The target was a thiol:disulfide interchange protein from Betaproteobacteria.

Target sequence: MNRRVALKQLSALAALSLVGGVGHAQQEQFKTLSAKVPTEVPGKVEVIEFFSYGCPHCNDFEPLLSRWSKALPADVNFIKVPVTFNRQPWTVLARLYYTLEAMGEANKLSPAVFAAIHEQHRKLDQEDGLFEWVGSVTDAKRFQDTYKSFGVQSRLQRATQLAAAYRVDGVPMMAVDGRFVTSASQTGGYDQMLKVLDQLIARARTEKGRS

Starting minibinder: QQRKEIEEEYYAAQKERNEVFEKYMKAMEKAEKGGPSPENEEELEKLMREMMRLMRLQERLAEKLDQ

Predicted structure:
Amino acid sequence: MNRRVALKQLSALAALSLVGGVGHAQQEQFKTLSAKVPTEVPGKVEVIEFFSYGCPHCNDFEPLLSRWSKALPADVNFIKVPVTFNRQPWTVLARLYYTLEAMGEANKLSPAVFAAIHEQHRKLDQEDGLFEWVGSVTDAKRFQDTYKSFGVQSRLQRATQLAAAYRVDGVPMMAVDGRFVTSASQTGGYDQMLKVLDQLIARARTEKGRS
Amino acid sequence: QQRKEIEEEYYAAQKERNEVFEKYMKAMEKAEKGGPSPENEEELEKLMREMMRLMRLQERLAEKLDQ
């Protein structure tokens, strides 16, 4: 076999590996759900972060995710879903997230929440500690009223059911368009996970255009 | 009054949503034990669509109650 033919065959194999590398079985950088989960906004590619304010890995990921998400095109709907794993402290933190979201303050205040928990070691996963702290960052009365609202209650129930539907077993975990899920353990790191997400978004966009 | 009727609808939607979710979880367990099939996948998709419909309904009712 002449070396020119062998180099072209190796180049074709390398190109095929690159085409199939994103989430292909030989690399396992993402999983495909057996049944699609319906998305919230027709015509947009939905990206979900499953997270908890109590998770150190989610805290580490947040600056990278924040920067990446600001660059997302208008046809991507990015949402966060707090998970609880049926643990009361994480349920308090999930309710905290949805309370801030309902107040329009989640993006603004999430860095302060993460810092209070992971840098200042405040017990925000206990309601007494949460309500004692919250007045330092927002209107305490409005927060407490919203925390008890029907809207926050329904969103918290939705979060529990979505986590089950996506089979979330660790955080942070990313989902694309109700079809694909990935994590840093599957990709080998957060930077690589964001690259996989870009590729999954492009794939989902193409699939919506063909539907 | 009208608010009380909306609250009753909110809890009725919540109850129905939870019932559909229990069916979804049973269908998912069945699909895991029986392996992949188009019938199992279609059943899961149908139940998930109904759950999402009920979630959106409950959220609209909550919005009215929270005003």

All structures and binding outcomes were computed predictions rather than measurements.

In trial 1, the predicted outcome of Y10L was a large loss of binding. Tyr10, in the binder's first helix, had packed against target Phe150, Gln153 and Ser154 and hydrogen-bonded to Gln153 and the Phe150 backbone. Leucine kept only the Phe150 packing, and neighbouring binder Tyr11 lost its contact with that residue. A shorter, branched side chain apparently could not cover this surface.

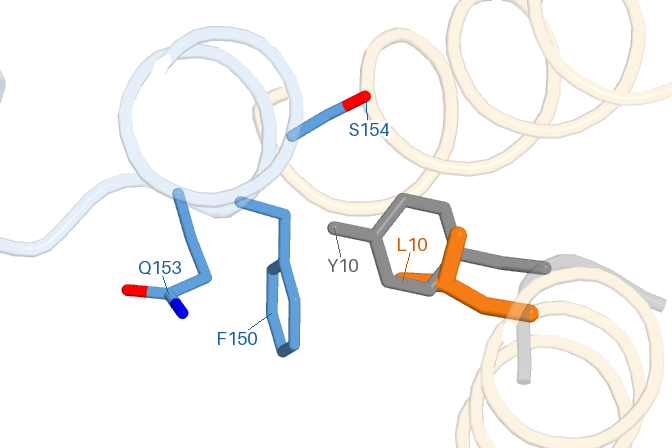
Y10L beside target Phe150, Gln153 and Ser154, with the old side chain gray, the new one orange and target residues blue. The close-ups each come from a single predicted structure, whose polar contacts are dashed; some don't hold up in repeat predictions, and the text doesn't count them.

Engineered into the working design in trial 2, Q58M loosened predicted binding. Gln58, in the second helix, had rested on target Ser154 and hydrogen-bonded to Gln157. Methionine only grazed them, and binder Tyr10 lost its bond to target Gln153. This polar patch probably suited an amide better than a greasy side chain.

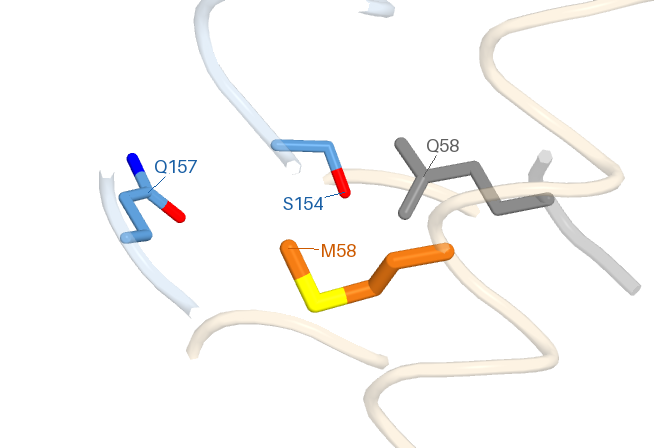
Q58M with target Ser154 and Gln157.

The R3L+Y10L variant of trial 3 was predicted to bind far less avidly than the working design. Binder Arg3 had only brushed target Phe150, and Leu3 made no lasting contact. Leu10 again retained only its packing on Phe150. Since Y10L alone had fared similarly, it was the likely cause.

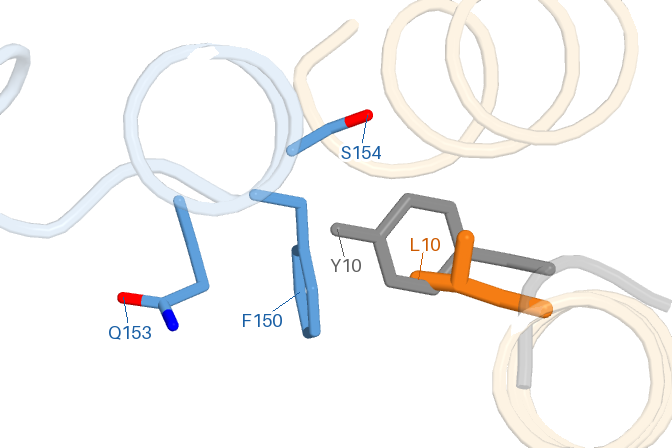
Y10L with target Phe150, Gln153 and Ser154.

Predicted binding after R17L, in trial 4, was essentially unchanged. Arg17, midway along the first helix, had packed against and hydrogen-bonded to target Gln161, which leucine scarcely reached. New hydrogen bonds elsewhere, including one from binder Asn18 to target Gln157, may have compensated.

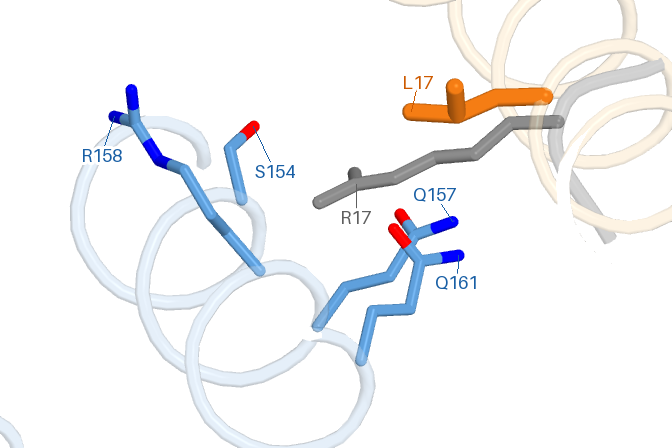
R17L with target Ser154, Gln157, Arg158 and Gln161.

In trial 5, the computed outcome of M28E was no real change in binding. Like Met28, the glutamate lay against target Arg167, and it added a salt bridge, while binder Met25 lost contact with target Ala164. Arg167 had already paired with binder Glu32 in the working design, so another acid may have offered little.

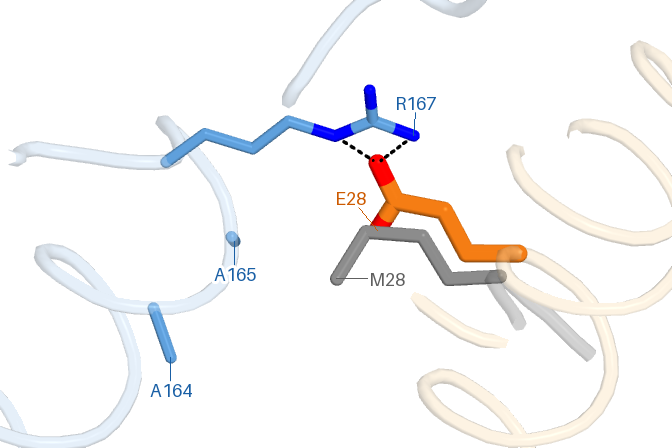
M28E with target Ala164, Ala165 and Arg167.

Introduced in trial 6, M48F+Q58G weakened predicted binding. Met48, in the second helix, had packed on Val37 and Pro38 of a target loop, but the more rigid phenylalanine met only Pro38. Gly58 gave up the contacts with target Ser154 and Gln157, and glycine also tends to destabilize helices. Either mutation could have contributed, although the loss of Gln58 echoed trial 2.

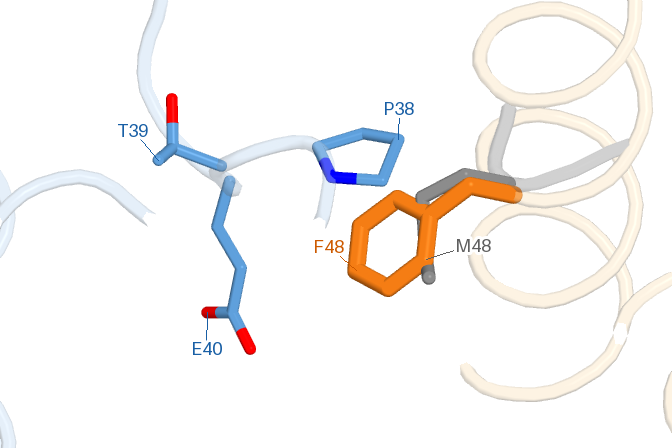
M48F with target Pro38, Thr39 and Glu40, the old binder overlaid on the new pose.

The F21M variant of trial 7 was expected to bind much less avidly than the working design. Phe21, in the first helix, had spanned target Gln161 and Ala164, whereas methionine reached only Gln161. Binder Asn18 and Met55 also lost their contacts with Gln161. The broad ring probably covered the surface beside the small alanine and steadied the surrounding side chains.

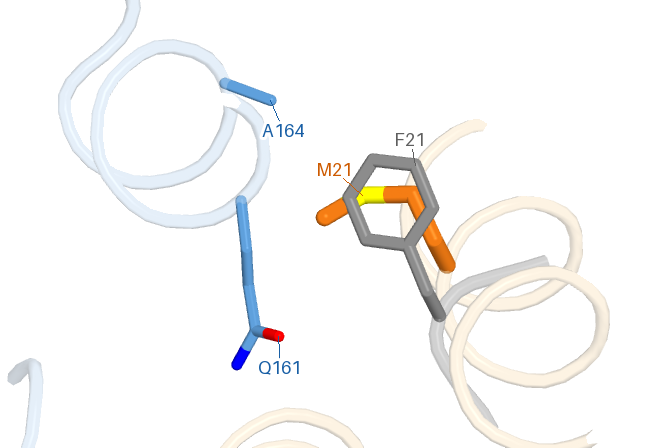
F21M with target Gln161 and Ala164.

Modelled binding after E32P, in trial 8, stayed about the same. Proline, late in the first helix, removed the salt bridge from Glu32 to target Arg167 and made no stable contact itself. Together with M28E, this suggested that charge pairing at this edge mattered little.

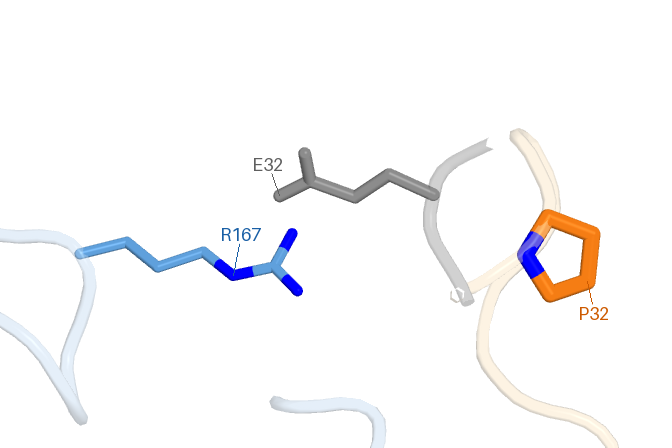
E32P with target Arg167.

In trial 9, the predicted outcome of E41V was a gain in binding. Glu41, early in the second helix, had hardly touched target Ser34 and Ala35. Valine packed against both, and binder Glu45 gained a hydrogen bond to the backbone of target Lys36. A compact nonpolar side chain plausibly sat closer to this loop than a charged one that prefers water. The E41V variant became the working design.

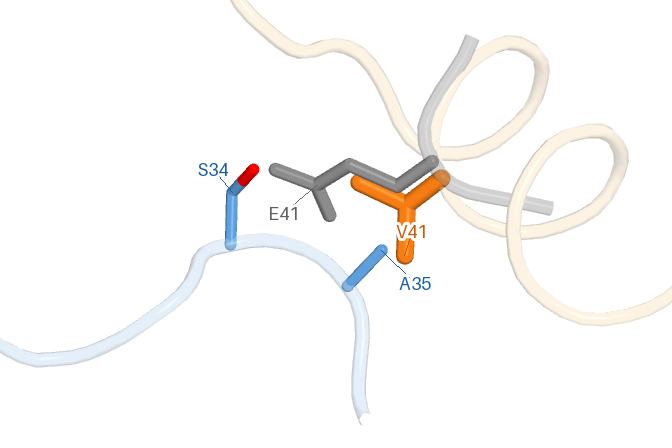
E41V with target Ser34 and Ala35.

Engineered into the working design in trial 10, Y10F+M51I preserved predicted binding. Phe10 lost the tyrosine's hydrogen bonds but still packed on target Phe150, Gln153 and Ser154. In the second helix, Ile51 made only glancing contact with target Gln161, against which Met51 had rested. The contrast with Y10L suggested that the ring at position 10 mattered more than its hydroxyl.

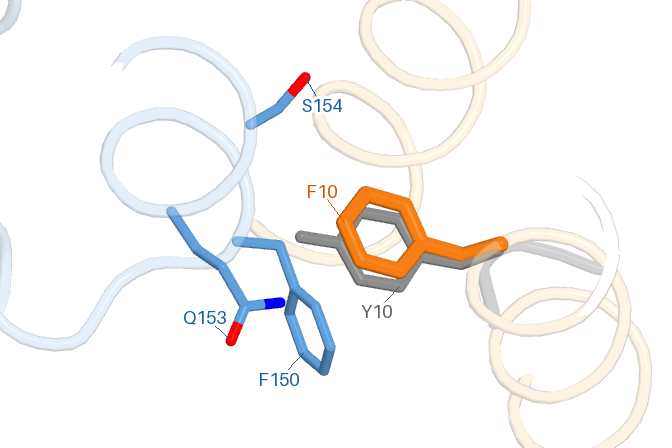
Y10F with target Phe150, Gln153 and Ser154, the old binder overlaid on the new pose.

The Y10F+P36H variant of trial 11 was predicted to bind about as well as the working design. Phe10 again kept the aromatic packing without the hydrogen bonds. In the loop joining the binder's helices, His36 lay against target Ser34, as proline had.

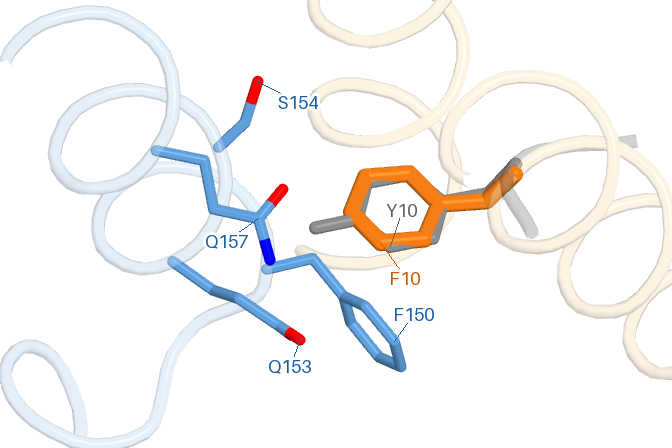
Y10F with target Phe150, Gln153, Ser154 and Gln157.

Computed binding after E9A+Y10F, in trial 12, was largely unchanged. Neither glutamate nor alanine at binder position 9 engaged the target consistently, and Phe10 packed as in the other phenylalanine variants. None of these variants was carried forward, so Tyr10 remained.

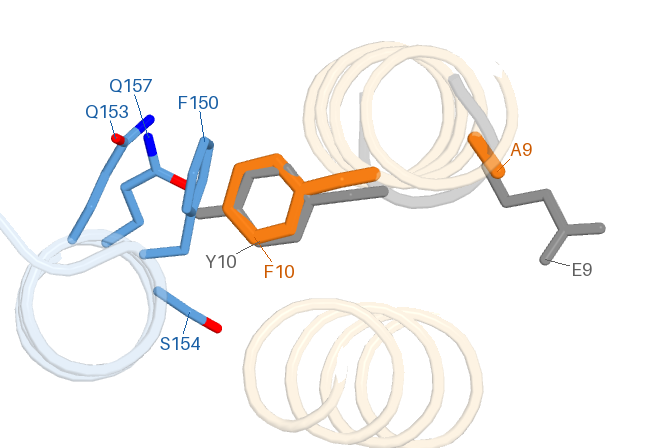
E9A+Y10F with target Phe150, Gln153, Ser154 and Gln157.

In trial 13, the modelled outcome of R17N+K46R was a gain in binding. The shorter Asn17 kept the hydrogen bond to target Gln161 but lost arginine's packing on Gln157. Binder position 46 made no sustained contact as either lysine or arginine. Nearby, binder Asn18 gained a hydrogen bond to target Gln157 and binder Phe21 reached target Thr160, while binder Gln14 lost its bond to Gln157 and binder Tyr10 traded some packing for a bond to target Ser154. A small polar residue at position 17 may have let its neighbours settle, but neither mutation was tested alone. Both joined E41V in the working design.

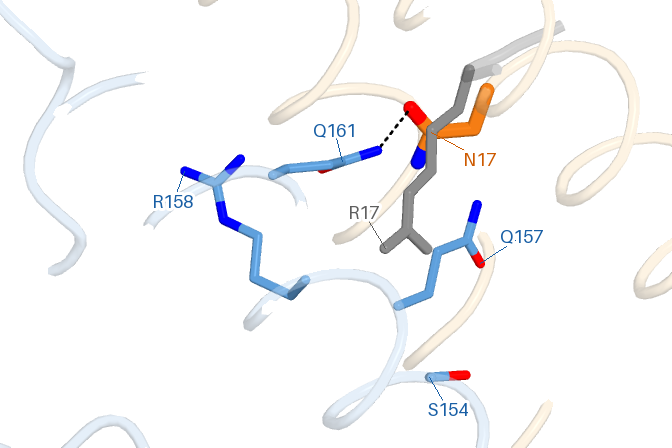
R17N with target Ser154, Gln157, Arg158 and Gln161.

Introduced in trial 14, Q14A+M51E loosened predicted binding. Binder Gln14 had by then only skimmed target Gln153 and Gln157, and Ala14 bonded to Gln157 through its backbone. Glu51 exchanged methionine's packing on target Gln161 for a salt bridge to Arg158. Despite further new hydrogen bonds, binder Phe21, Tyr24 and Met28 lost contact with target Thr160, Ala165 and Arg167, respectively. The lost packing may have outweighed the polar gains, though the mutations' effects could not be separated.

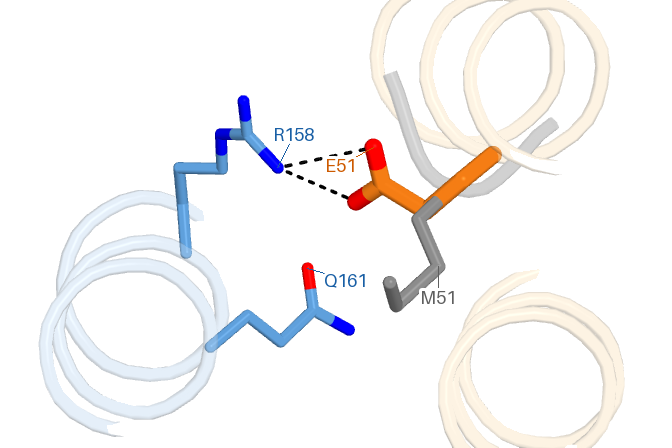
M51E with target Arg158 and Gln161.

The P36H variant of trial 15 was expected to bind about as well as the working design. Binder Pro36 now only grazed target Ser34, whereas histidine packed against it and formed a hydrogen bond. Binder Met25 lost contact with target Ala164. As in trial 11, histidine in this loop brought no evident benefit, and it was not retained.

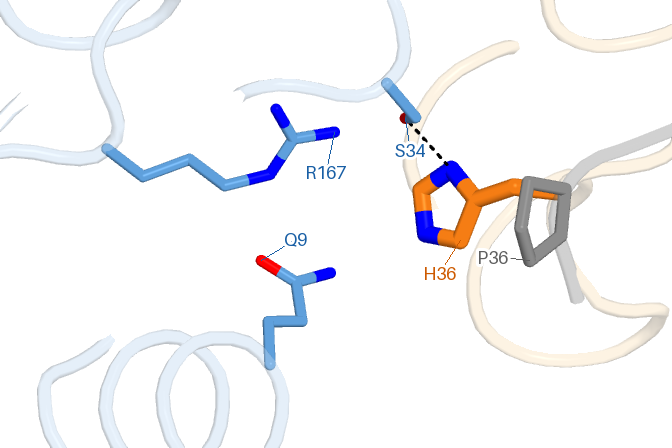
P36H with target Gln9, Ser34 and Arg167.

The best design carried R17N+E41V+K46R. It was predicted to bind far better than the starting design, with a confidently modelled interface.

Final sequence: QQRKEIEEEYYAAQKENNEVFEKYMKAMEKAEKGGPSPENVEELERLMREMMRLMRLQERLAEKLDQ

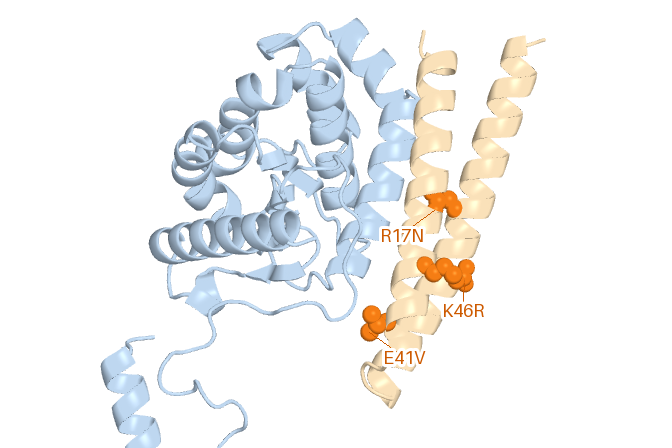
The final complex, with the target pale blue, the binder pale orange and side chains that differ from the start shown as orange spheres.

Overall, the predictions favored a binder with aromatic rings at positions 10 and 21, lying along the target helix from Phe150 to Ala165. Position 10 accepted tyrosine or phenylalanine against target Phe150, Gln153 and Ser154, and position 21 preferred phenylalanine to methionine over target Gln161 and Ala164. They also favored glutamine at binder position 58, bonded to target Gln157, and the compact, nonpolar valine at position 41, against target Ser34 and Ala35. Asn17 facing target Gln161 was supported only in combination with Arg46, and the case for keeping binder Met48 and Met51 likewise rested on paired mutations.

The changes to avoid, by these predictions, were replacing either ring with an aliphatic side chain and removing the amide at position 58. New salt bridges to target Arg158 or Arg167 came with no predicted gain, nor did an added hydrogen bond to target Ser34.